# Editing a nanobody against a Desulfitobacterium toxin-antitoxin protein

The starting design was a nanobody, a single antibody domain, with its three binding loops (CDR1, CDR2 and CDR3) set against a largely helical surface. Its target was the cytotoxic translational repressor of a toxin-antitoxin stability system from Desulfitobacterium.

Target sequence: MNEFQKEGECVYLVLMTKTADRELNKLPSDIRHKIESSILGLKTWQGNIIKLSGTKNEYRLREGKYRVLFILENGTLYIAGIDDRKDVYRKRG

Starting design: QVQLQESGGGLVQAGGSLRLSCAVSGIPVTRLLVYWYRQAPGKQRELVAIILPDGSTRYADSAKGRFTISRDNTKNTVYLQMDNLKPEDTAVYYCNASTLYAEYWGQGTQVTVSS

This is the structural model for those sequences.
């Protein structure tokens, strides 16, 4: 439960999905640890966070060339996946 | 095996200072999100300060300007420097640490501030 109403004093619960955990474990250890640290920062809403247009509660966290997709529901952040920039090329947009 | 051990509590006069320590074993402290909480008798546990893996910090309003959270990576220890202490700071102080997969608590250290 979050008793704070001010930015930076809010602490979120962060849960890794099996898909995100699997994708993270495929990465070299130095990169994996950097992304893990960035994901932990989401507990205090820290990082390069972008809300996805056209969604109610979907966001991306950028760490270098990687993007962490997460969903905010009821004070919990669900880490849905970890992508690199090759998905941007596929979209041609 | 990750373990947290708090120390540095005690009795101090109002206006005085204390430094609490949270010694971490089993994992580098730079892999952890570390919190200090406190709980006064009859009150809810409240968040005091946070240090993130990258070293950035956050503070509750009650702690801003008086308390400083910091970390010594060679000693694998997180500190809470508490200055200009007031009787309302009297509480048991706990360190709490998180990875993506687990959360750990220390046993707590008592801080008592007399007028």

Residues are numbered sequentially along each chain, not by an antibody scheme. All structures were computer models, and all effects on binding were predicted from them rather than measured.

In CDR3, the binder's Leu100 sat in a mostly hydrophobic target patch formed by Met16, Glu36, Ile39 and Leu40, while Tyr101 hydrogen-bonded to target Asp21. CDR2 lay across target Ser37, Leu40, Thr44 and Gln46, and CDR1 reached target Val11, His33 and Lys43. From the framework, Leu47 touched target Phe4, and Asp61 paired with target Lys6 near the like-charged Glu9.

## Aspartate in place of Leu100

The first mutant put aspartate in place of the binder's Leu100, which occupied the hydrophobic patch. This form was predicted to grip the target far less tightly than the starting design, and was dropped. It could not be placed reliably, probably because burying a charge among nonpolar side chains and beside target Glu36 is costly.

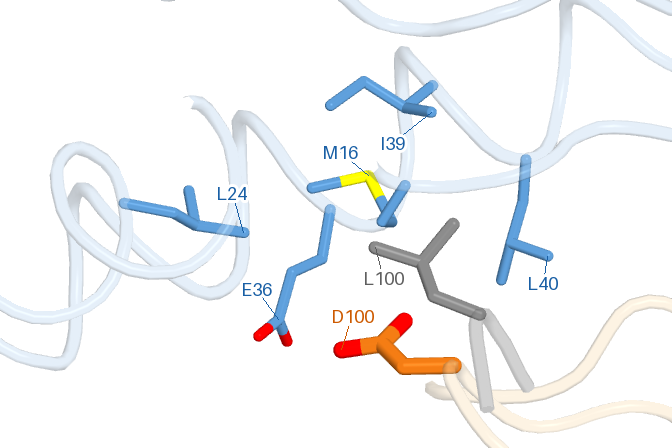
Aspartate (orange) in place of Leu100 (gray), laid onto the earlier pose, with target Met16, Glu36, Ile39 and Leu40 in blue. Here and below, any dashes link polar atoms that lie close in one sampled model; the text goes by what most predictions agree on, which may be fewer bonds.

## Serine in place of Asp54, glutamate in place of Tyr101

The binder's Asp54 only grazed target Gln46, whereas Tyr101 lay against target Asp21 and hydrogen-bonded to it. In the model, the pair of edits seemed highly unfavorable to binding, and neither was kept. No dependable pose emerged. Repulsion between glutamate and target Asp21 was a plausible cause, although the edits were not tested separately.

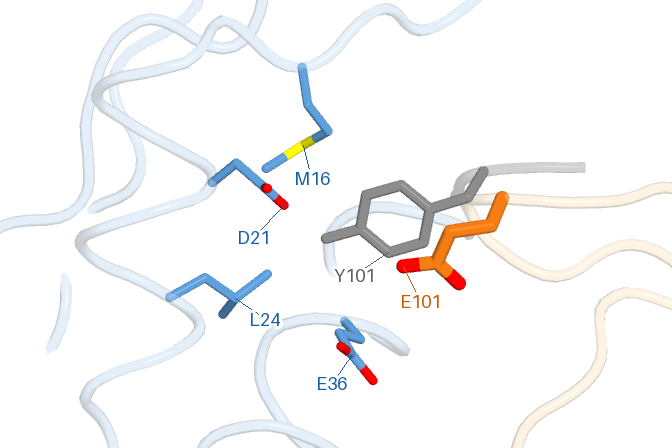
Glutamate in place of Tyr101, with target Met16, Asp21, Leu24 and Glu36.

## Isoleucine in place of Leu52, alanine in place of Pro53

In CDR2, Leu52 rested on target Gln46, and Pro53 on target Ser37 and Leu40. With both edits in place, the binder was predicted to fall far short of the starting design, which was retained. The mutant's position on the target was uncertain. Losing proline's rigid ring or adding a branch near the backbone may have disturbed the loop.

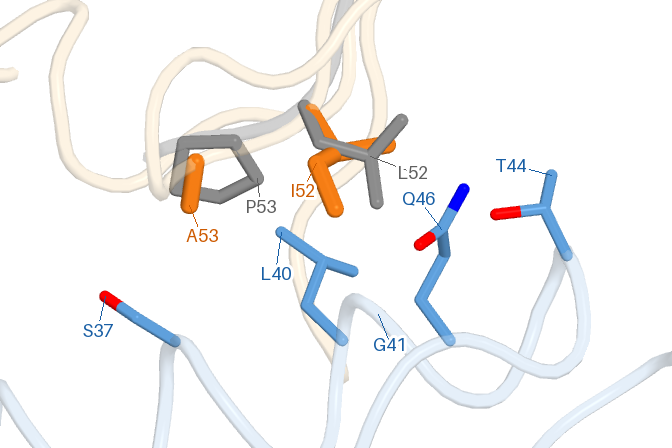
Isoleucine and alanine in place of Leu52 and Pro53, with target Ser37, Leu40, Thr44 and Gln46.

## Tyrosine in place of Leu100

This edit replaced the binder's leucine in the patch around target Met16 and Ile39. There was reason to expect much weaker binding, so leucine stayed. Modelling found no convincing arrangement of the complex, suggesting that the patch lacked room for an aromatic ring.

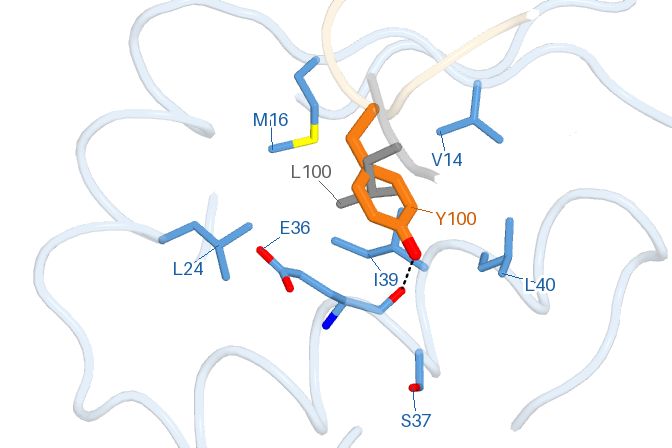
Tyrosine in place of Leu100, with target Met16, Glu36, Ile39 and Leu40.

## Aspartate in place of Ser98

Ser98, in CDR3, made only glancing contact with target Leu40 and Lys43. The computed outcome of aspartate here was a more stable complex, and the mutant became the best design so far. Asp98 formed a salt bridge with target Lys43, a pairing of opposite charges that likely explained the gain.

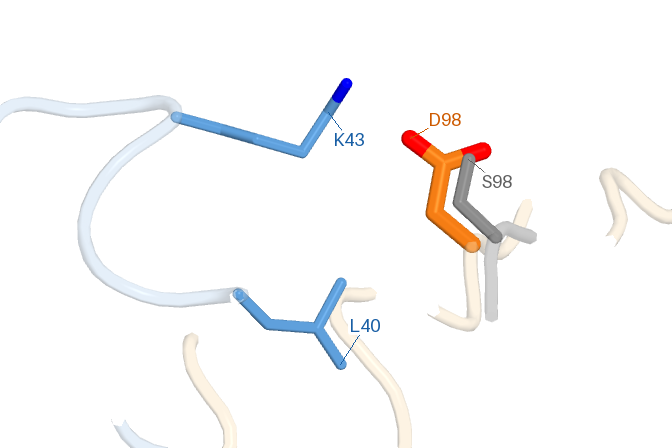
Aspartate in place of Ser98, with target Leu40 and Lys43.

## Histidine in place of Leu52

The binder's Leu52, which leaned on target Gln46, was now changed alone. The histidine form was predicted to hold the target more tightly than the best design so far, and was carried forward. His52 lay against target Thr44 and Gln46 and hydrogen-bonded to Thr44. A polar ring apparently suited this polar surface, even though binder Arg58 lost a hydrogen bond to target Gln46.

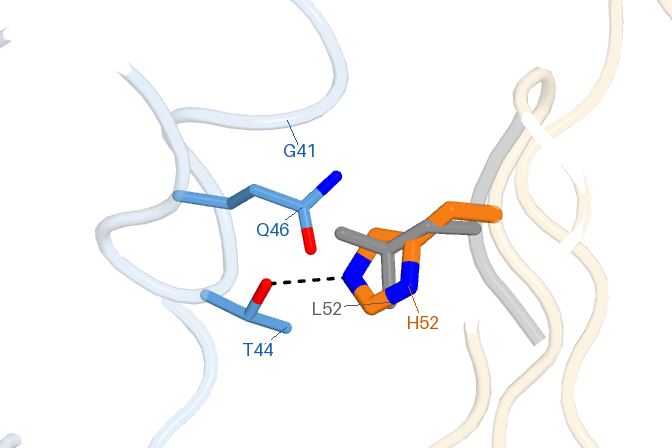
Histidine in place of Leu52, with target Gly41, Thr44 and Gln46.

## Lysine in place of Tyr35, valine in place of Leu100

The binder's Tyr35 touched target Val11, and its Leu100 sat in the hydrophobic patch. Placed in the best design so far, these edits appeared favorable to modelled binding, and both were kept. Val100 reached the same target residues as leucine, Lys35 made no lasting contact, and binder Leu33 gained contact with target Leu40. The smaller valine may have let the loops settle closer, but neither edit could be credited alone.

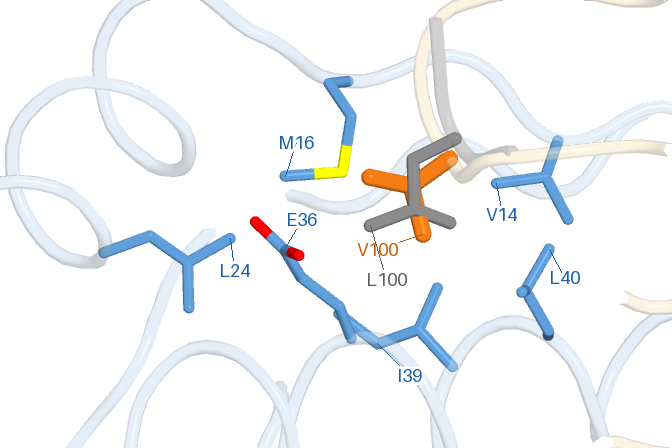
Valine in place of Leu100, with target Met16, Glu36, Ile39 and Leu40.

## Serine in place of Asp98

By now the binder's Asp98 rested against target Lys43 without a clear salt bridge. With serine restored, the binder was predicted to underperform the best design so far, so aspartate remained. Serine also touched Lys43, which suggested that the negative charge mattered beyond simple contact.

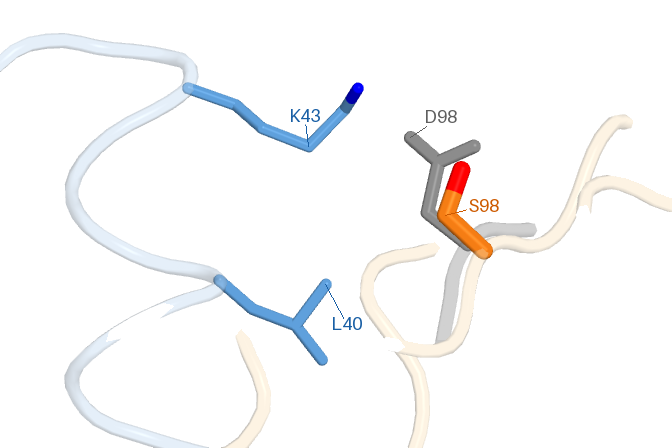
Serine in place of Asp98, with target Leu40 and Lys43.

## Proline in place of Leu32, asparagine in place of Tyr101

The binder's Leu32 skimmed target Leu40, while Tyr101 lay against target Met16 and Asp21 and hydrogen-bonded to the latter. These edits were expected to weaken binding greatly, and were discarded. The binder shifted, with Pro32 still skimming Leu40 and Asn101 scarcely reaching target Met16, Asp21 and Glu36. Asparagine was probably too short to stand in for tyrosine, though proline may also have distorted CDR1.

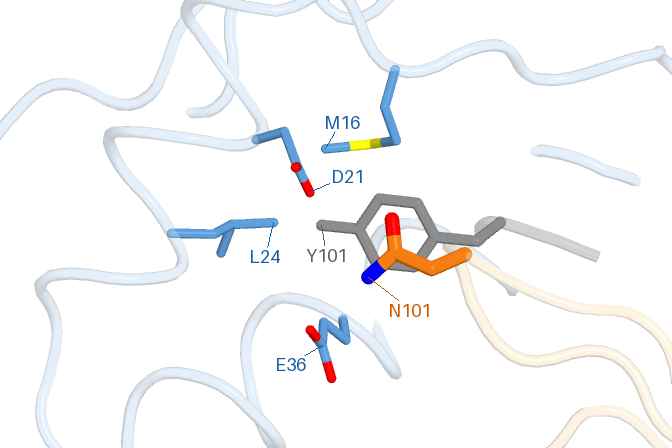
Asparagine in place of Tyr101, with target Met16, Asp21 and Glu36.

## Isoleucine in place of Leu32

This mutant altered only the binder's Leu32, at the fringe of target Leu40. The predicted outcome was a complex of about the same stability, and leucine was retained. Isoleucine made equally faint contact, so the interface probably had little means of distinguishing the isomers.

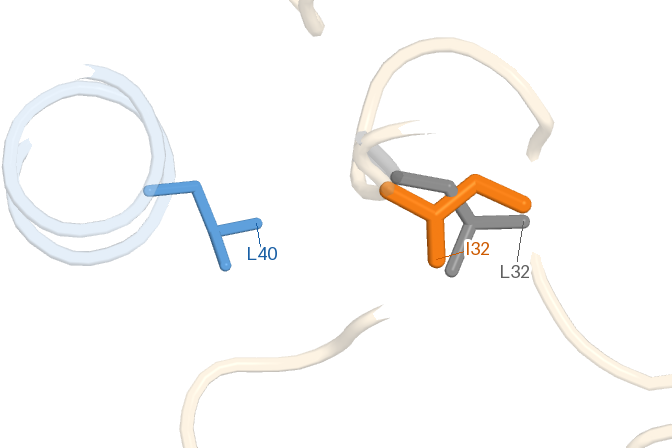
Isoleucine in place of Leu32, with target Leu40.

## Tryptophan in place of Val100

The binder's Val100 nestled among target Met16, Glu36, Ile39 and Leu40. The tryptophan form was predicted to grip far less tightly than the best design so far, and was set aside. As with tyrosine, no reliable pose was found, again pointing to a size limit in this patch.

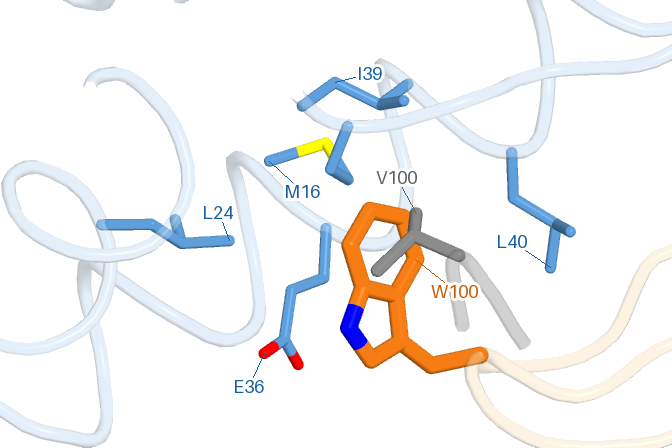
Tryptophan in place of Val100, with target Met16, Glu36, Ile39 and Leu40.

## Glutamate in place of Leu33

Leu33, in CDR1, pressed against target Leu40 and Lys43. Glutamate here seemed strongly unfavorable to computed binding, and was not adopted. The mutant had no well-defined place on the target. Although Lys43 offered an opposite charge, the cost of stripping water from a carboxylate beside Leu40 probably outweighed any attraction.

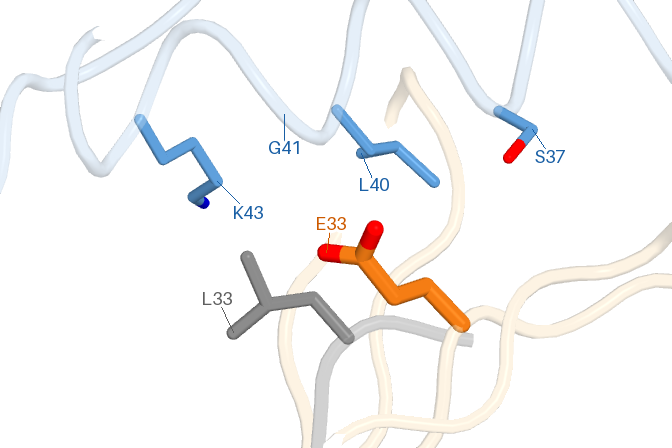
Glutamate in place of Leu33, with target Ser37, Leu40, Gly41 and Lys43.

## Asparagine in place of His52

The binder's His52 covered target Thr44 and Gln46 and hydrogen-bonded to Thr44. With asparagine in place, the binder was predicted to trail the best design so far, so histidine stayed. Asn52 hydrogen-bonded to both target residues but lacked the ring's packing. Binder Ile50 gained contact with Thr44, while binder Asp54 lost a hydrogen bond to Gln46. Hydrogen bonding apparently did not make up for the ring.

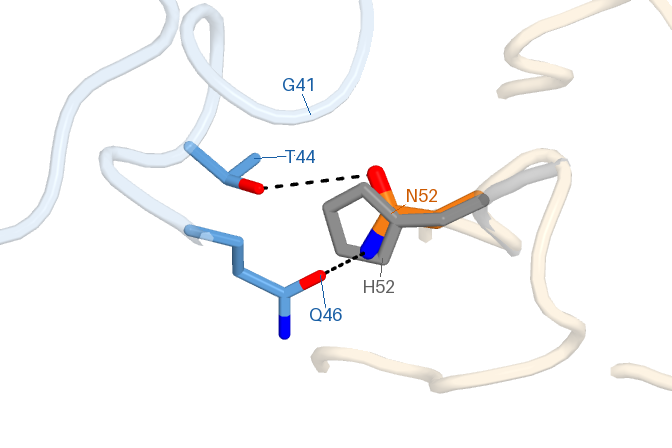
Asparagine in place of His52, with target Gly41, Thr44 and Gln46.

## Glutamate in place of Arg31, isoleucine in place of Arg58

The binder's Arg31 lay on target His33 and hydrogen-bonded to it, while Arg58 brushed target Gly8 and Gln46. There was reason to expect weaker binding from the pair, and both arginines were kept. Glu31 still touched His33 but made no hydrogen bond, and Ile58 met target Phe4 and Thr44. The lost bond or the altered charge may have outweighed the new packing.

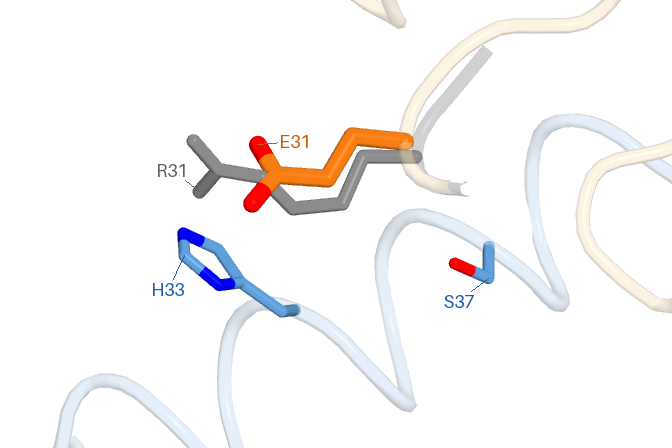
Glutamate in place of Arg31, with target His33 and Ser37.

## Tryptophan in place of His52

This edit enlarged the binder's ring that rested on target Thr44 and Gln46. The computed outcome was a greatly destabilized complex, and histidine was retained. Trp52 touched both residues but lacked the hydrogen bond to Thr44. The binder also moved, and its Asp54 and Ser56 lost their hydrogen bonds to Gln46, suggesting that the extra bulk displaced CDR2.

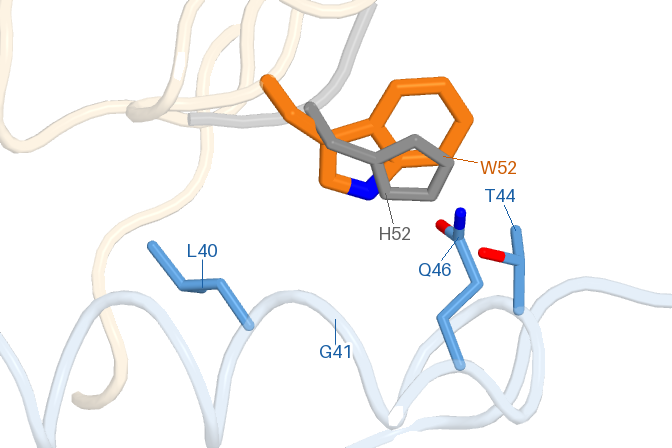
Tryptophan in place of His52, with target Leu40, Gly41, Thr44 and Gln46.

## Phenylalanine in place of Tyr59, asparagine in place of Asp98

The binder's Tyr59 hardly reached target Glu9, and Asp98 lay against target Lys43. The doubly edited form was predicted to hold the target much less tightly, and was dropped. The binder changed position, Phe59 made no persistent contact, and Asn98 only grazed target Leu40 and Lys43. Losing the negative charge probably contributed, as with serine, but the contacts did not explain the larger decline, and phenylalanine may have shared responsibility.

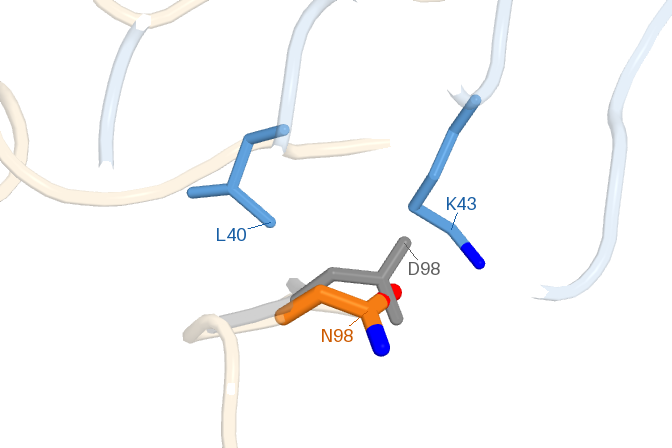
Asparagine in place of Asp98, with target Leu40 and Lys43.

## The resulting design

The best design overall carried lysine in place of Tyr35, histidine in place of Leu52, aspartate in place of Ser98 and valine in place of Leu100. It was predicted to bind far better than the starting design, and its interface was modelled with confidence.

Final design: QVQLQESGGGLVQAGGSLRLSCAVSGIPVTRLLVKWYRQAPGKQRELVAIIHPDGSTRYADSAKGRFTISRDNTKNTVYLQMDNLKPEDTAVYYCNADTVYAEYWGQGTQVTVSS

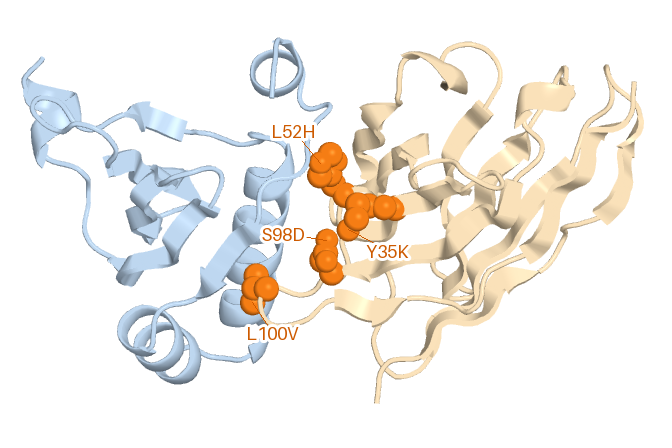
The whole final complex, with the target pale blue, the binder pale orange and the side chains that differ from the start as orange spheres.

## What this target wants from a binder

In CDR3, the predictions favored a modest aliphatic side chain at position 100, valine or leucine, against target Met16, Glu36, Ile39 and Leu40. They also favored a negative charge at 98, beside target Lys43. In CDR2 they preferred histidine at 52, a compact ring able both to pack and to hydrogen-bond at target Thr44, with binder Asp54 and Ser56 bonding to target Gln46. In CDR1 they favored hydrophobic Leu33 against target Leu40 and Lys43.

The predictions also supported keeping Tyr101 on target Met16 and Asp21, Pro53 on target Ser37 and Leu40, and Arg31 on target His33, although each was changed only alongside another edit. They argued against acidic side chains at binder positions 33 and 100, aromatic rings at 100, tryptophan or asparagine at 52, and removal of the charge at 98.